# Editing a nanobody against an Armatimonadota aspartyl protease

The target, an aspartyl protease from an Armatimonadota bacterium: MGHVYVRAKFIGKRGERVFDRVMVDTGATYSVLPPEVAEEIGVVTVTEGEEMEVADGRVISVRVVGAEVEIEGRRGSTLFAVIGGSQPLIGVLTLERLGFRVDPVEGRLEPTRPTGRLLAYGGWW

The starting nanobody: QVQLQESGGGLVQAGGSLRLSCAASGRTDSIYEMGWFRQAPGKEREFVATVNFLTGITVYADFVKGRFTLSRDNAKNMVYLQMNSLKPEDTAVYYCGALAFTNPLTEGGVFKYWGQGTQVTVSS

The site centers on the target's strands, where nonpolar V44, V46, A67 and L79 lie among G66, S77, T78 and charged E68 and R75. Loops contribute G12, Y30 and R117, and a helix contributes R97. Numbering runs sequentially along each chain, without an antibody scheme.

All structures and binding effects here are computed predictions, not experimental findings. Each candidate is built from and compared with the parent sequence, the best design so far.

## T55Y, L99W and N103E

Do T55Y, L99W and N103E make the nanobody stickier? No, it is predicted to be less sticky. In the parent sequence, T55 rests against target E68, L99 touches target G123 and W124, and N103 hydrogen-bonds to target E50. The new glutamate may repel that acidic partner, but the candidate has no reliable pose to show which edit matters.

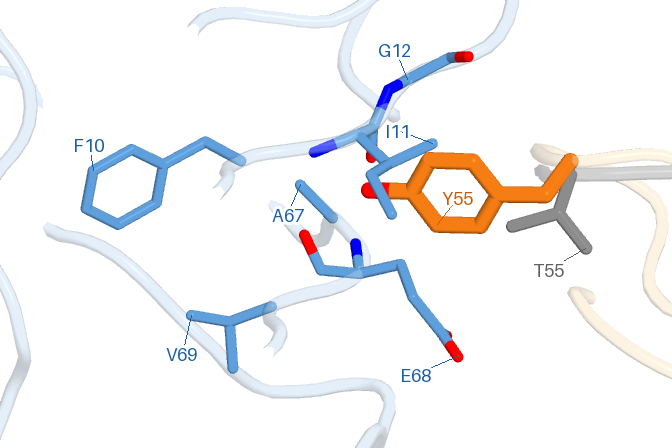
T55Y overlaid on the parent's pose near target I11, G12 and E68, with the old side chain gray, the new one orange and target residues blue. Dashes in these pictures mark polar contacts in a single prediction; the text goes by what most predictions agree on, which may be fewer bonds.

## I57Y

Does I57Y cost any binding? No, predicted binding improves, and this becomes the parent sequence. In CDR2, isoleucine only grazes target R75, whereas tyrosine lies against both R75 and E68. Its larger ring plausibly offers these long side chains more surface. The nanobody also shifts, bringing its Y32 onto target V46 and G66 and taking its E33 and F37 off target W124.

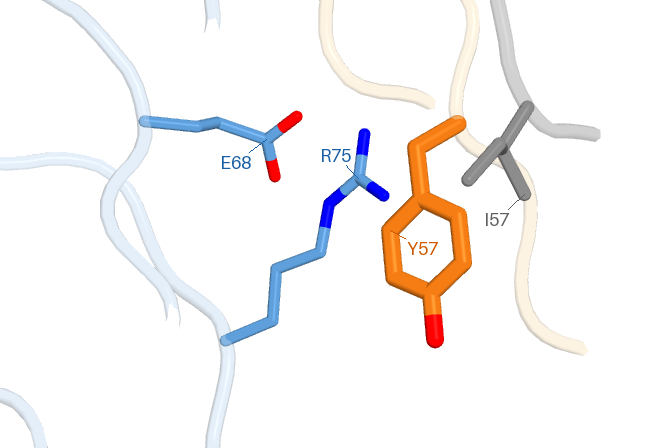
I57Y beside target E68 and R75.

## Y32L, E33H and T55F

Does binding rise after Y32L, E33H and T55F? No, predicted binding falls sharply. The parent's Y32 hydrogen-bonds to the target backbone at V44 and G66, its E33 forms a salt bridge with target R97, and its T55 hydrogen-bonds to target E68. Removing those hydroxyls and that charge may explain the fall, though the candidate cannot be placed with confidence.

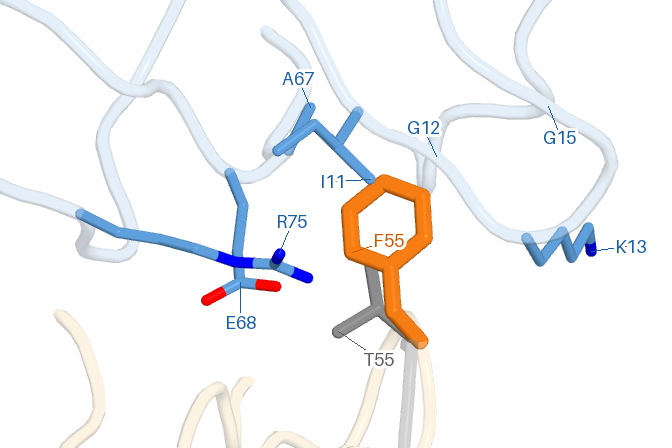
T55F overlaid on the parent's pose near target I11, G12 and E68.

## L54E

Would the L54E candidate lose grip on the target? Yes, its predicted grip loosens. Binder L54 sits against target G12, K13, V44 and A67. The glutamate's placement is uncertain, but this largely nonpolar patch probably suits a charge poorly, despite the lysine.

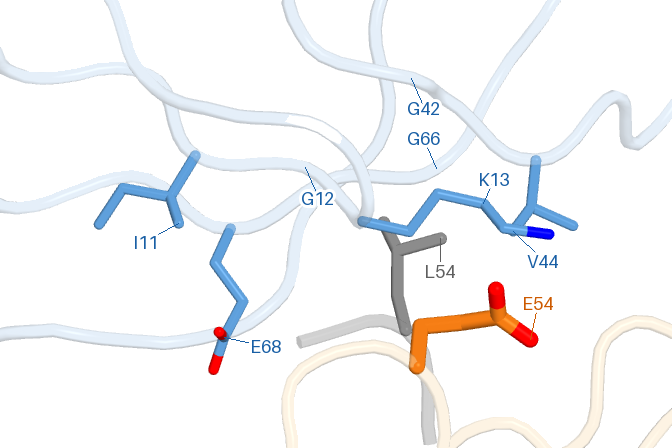
L54E near target G12, K13 and V44.

## L54I, L99Q and N103L

Do L54I, L99Q and N103L make the nanobody stickier? Yes, it is modelled as stickier, and all three edits carry forward. Binder I54 keeps contact with target G12, V44 and A67, while Q99, like the leucine before it, only brushes target R97. In CDR3, N103 has no steady partner, but L103 meets target Y30, V46 and T47. The pose adjusts, setting binder F101 against target V46 and G66. Added nonpolar contact may help, although no edit is tested alone.

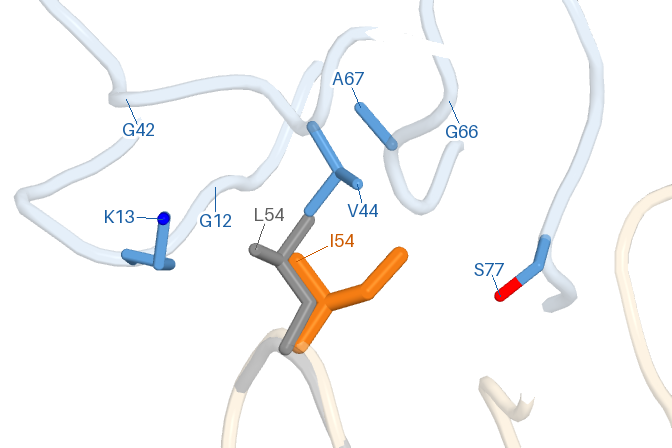
L54I near target G12, V44 and A67.

## T55H, F101V and T102L

Do T55H, F101V and T102L cost any binding? Yes, the predicted loss is large. In the parent sequence, T55 hydrogen-bonds to target E68 and R75, F101 covers target V46, G66, S77 and L79, and T102 skims target L79. No dependable pose emerges, but valine is probably too small to replace the ring, and histidine may not fit threonine's bonding geometry.

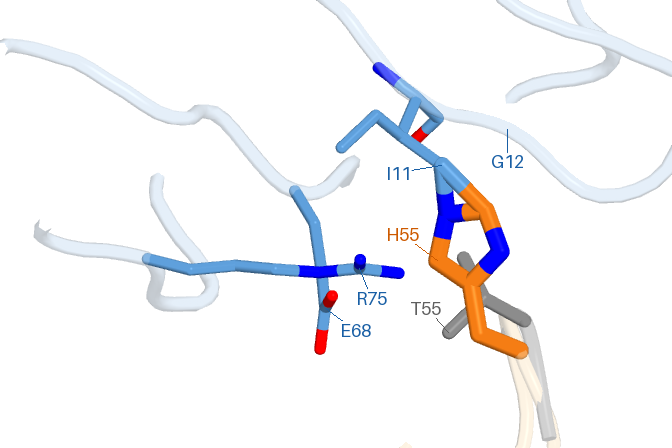
T55H near target I11, E68 and R75.

## Y57I, F101G and V110K

Does binding rise after Y57I, F101G and V110K? No, computed binding drops steeply. The parent's Y57 leans on target R75, its F101 spans the strand surface, and its V110 touches target L118. Deleting both rings and adding a charge likely sacrifices packing, though the new arrangement is unresolved.

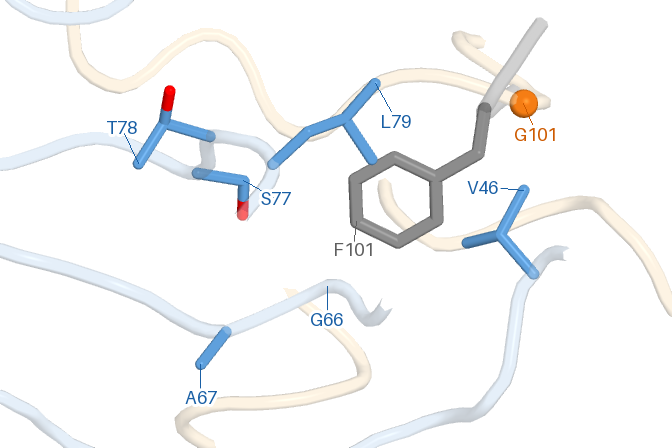
F101G overlaid on the parent's pose near target V46, G66, S77 and L79.

## Y57R

Would the Y57R candidate lose grip? No, its predicted grip stays about the same, and the parent sequence keeps tyrosine. Arginine preserves contact with target R75 and adds a salt bridge to target E68, but it also approaches the positive charges of target R75 and R117. Attraction and repulsion may roughly cancel.

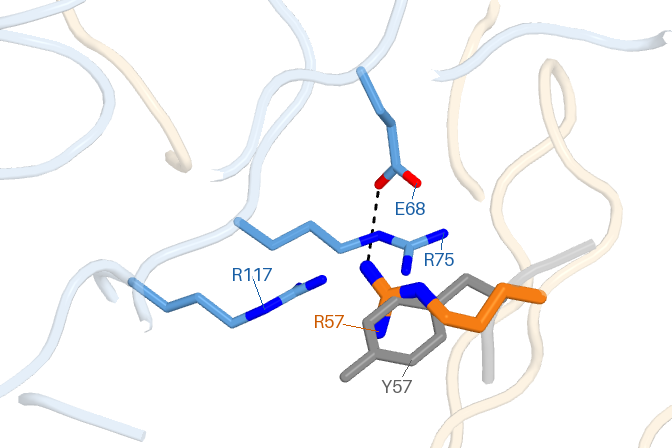
Y57R among target E68, R75 and R117.

## Y32F, G97L and P104Y

Do Y32F, G97L and P104Y make the nanobody stickier? Yes, it is predicted to be much stickier, and this becomes the parent sequence. In CDR1, F32 stays against target S77 but gives up tyrosine's hydrogen bond to target R97. Neither L97 nor Y104 in CDR3 touches the target steadily. Elsewhere, binder F101 gains target T78 and binder V110 gains target R97, while binder N52 loses its hydrogen bond to target E68. These contacts do not explain so large a gain.

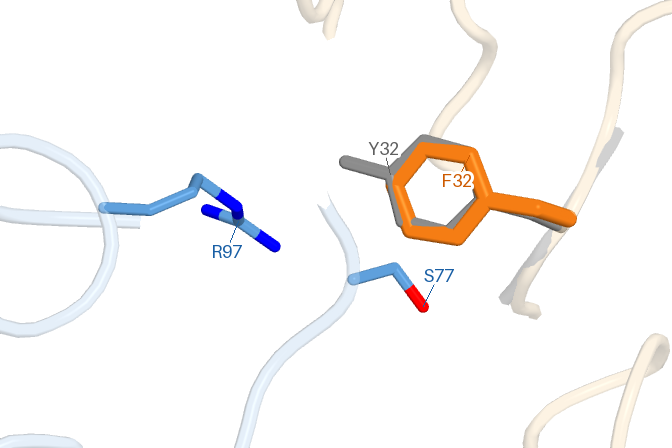
Y32F beside target S77 and R97.

## N52K

Does N52K cost any binding? Yes, much of the predicted binding is lost. In CDR2, N52 touches target E68 and hydrogen-bonds to target S77. Lysine still touches E68 but forms no salt bridge, the hydrogen bond disappears, and the nanobody moves. A short amide seems to fit here better than a long, charged chain.

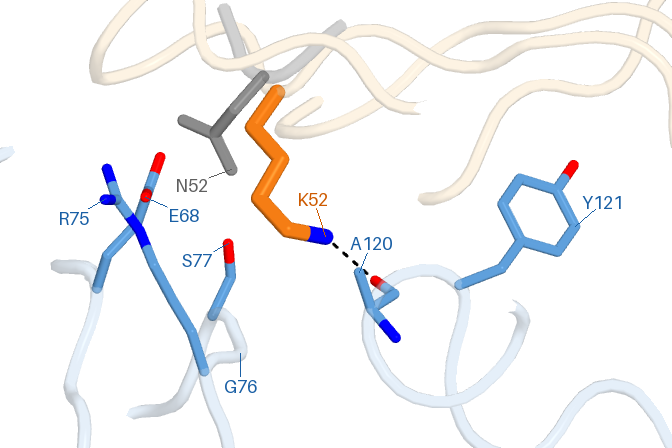
N52K near target E68, R75 and S77.

## T50Y, F101L and K112H

Does binding rise after T50Y, F101L and K112H? No, modelled binding falls a long way. Binder Y50 gains contact with target R117, and binder H112 with target L118, L119 and A120. However, binder L101 keeps only target T78 and L79, losing V46, G66 and S77. The new contacts may fail to offset the missing ring, though the edits' effects cannot be separated.

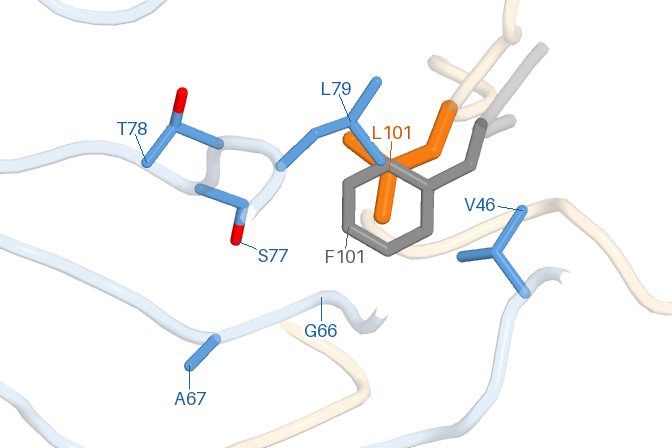
F101L near target V46, G66, T78 and L79.

## L97I

Would the L97I candidate lose grip? No, its expected grip is about equal, and the parent sequence stands. Neither side chain at binder position 97 has a lasting target contact, which fits the small effect of swapping similar residues.

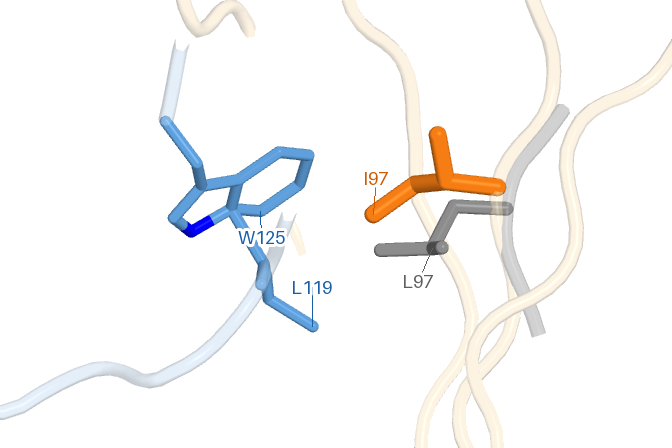
L97I with target L119 and W125.

## F32K, F101N and L105K

Do F32K, F101N and L105K make the nanobody stickier? No, it is predicted to be far less sticky. The parent's F32 meets target S77, its F101 covers the patch around target V46 and L79, and its L105 meets target Y30. Polar and charged replacements probably pack poorly here, but there is no trustworthy pose to inspect.

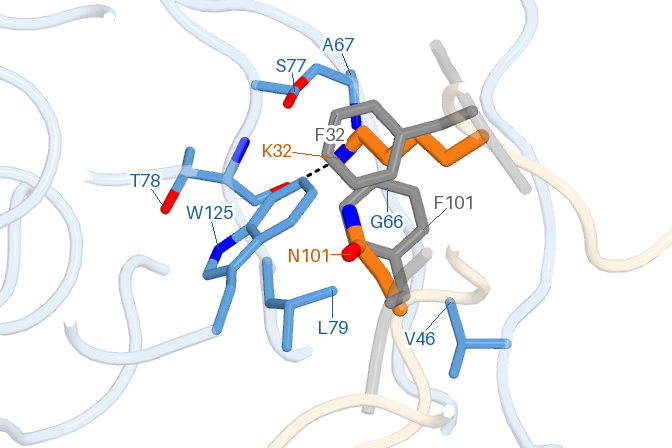
F101N and F32K near target V46, S77 and L79.

## E33I, T50V and V110E

Do E33I, T50V and V110E cost any binding? Yes, the computed cost is heavy. Binder position 33 trades a salt bridge with target R117 for contact with target W124. Binder V50 only grazes the target, and E110 touches target R97 without forming a salt bridge. The pose changes, parting binder N52 from its hydrogen bond with target S77, and binder T55 from target I11 and G12. Any of these losses could contribute.

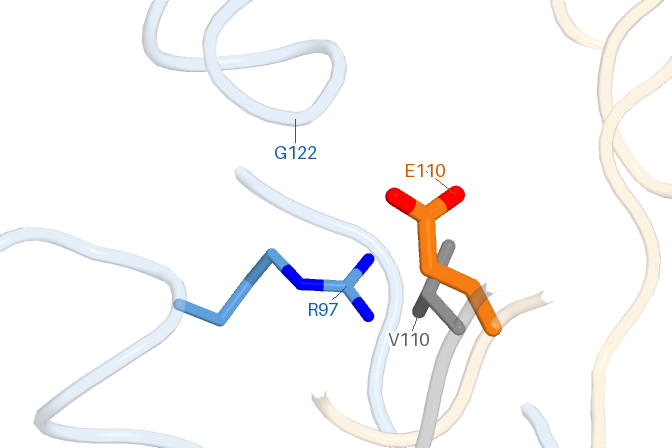
V110E near target R97 and G122.

## F32L, F101P and L105D

Does binding rise after F32L, F101P and L105D? No, predicted binding falls greatly. Binder L32 still meets target S77, but P101 retains only target V46 and L79, and D105 loses leucine's contact with target Y30. Reduced packing plausibly outweighs a new salt bridge between binder E33 and target R97.

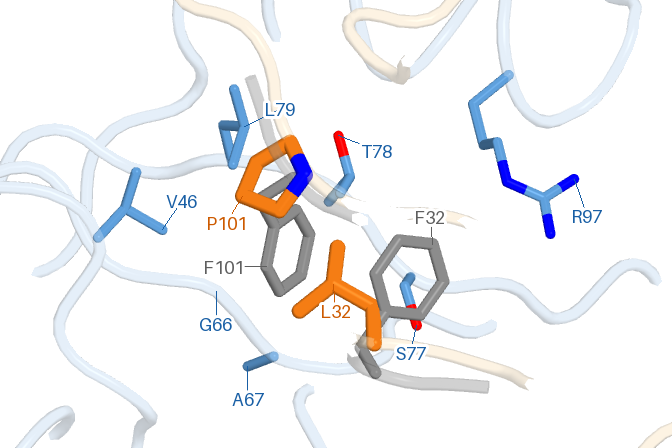
F101P and F32L near target V46, S77 and L79.

## The resulting design

The best design carries Y32F, L54I, I57Y, G97L, L99Q, N103L and P104Y. It has a confidently modelled interface and is predicted to bind far better than the starting nanobody.

Its sequence: QVQLQESGGGLVQAGGSLRLSCAASGRTDSIFEMGWFRQAPGKEREFVATVNFITGYTVYADFVKGRFTLSRDNAKNMVYLQMNSLKPEDTAVYYCLAQAFTLYLTEGGVFKYWGQGTQVTVSS

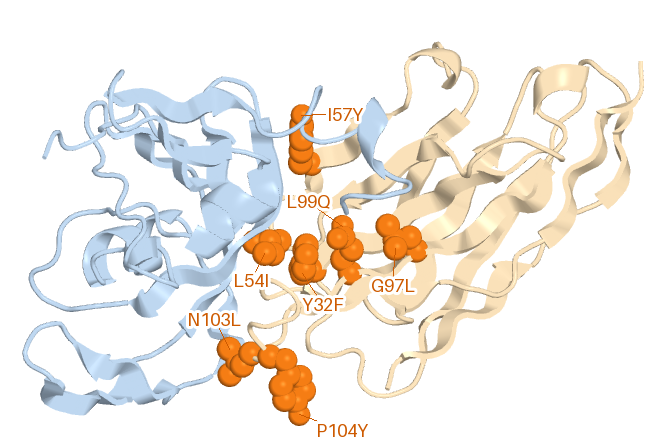
The whole complex, with the target pale blue, the nanobody pale orange and side chains that differ from the start as orange spheres.

## What this target wants from a binder

The predictions favor an aromatic ring at binder position 101, spread across target V46, G66, S77, T78 and L79. Every candidate replacing it fares far worse, though always alongside other edits. Nonpolar binder residues F32, L103 and L105 extend that contact.

In CDR2, they favor a short amide at 52 to bond with target S77, leucine or isoleucine at 54, and tyrosine or arginine at 57 to reach target E68 and R75. Combined edits more tentatively support keeping binder T55 beside target E68, and binder E33 near a target arginine.

The changes to avoid are shrinking binder F101, putting charge on nonpolar patches, and giving up a well-placed hydrogen bond merely to bring opposite charges close.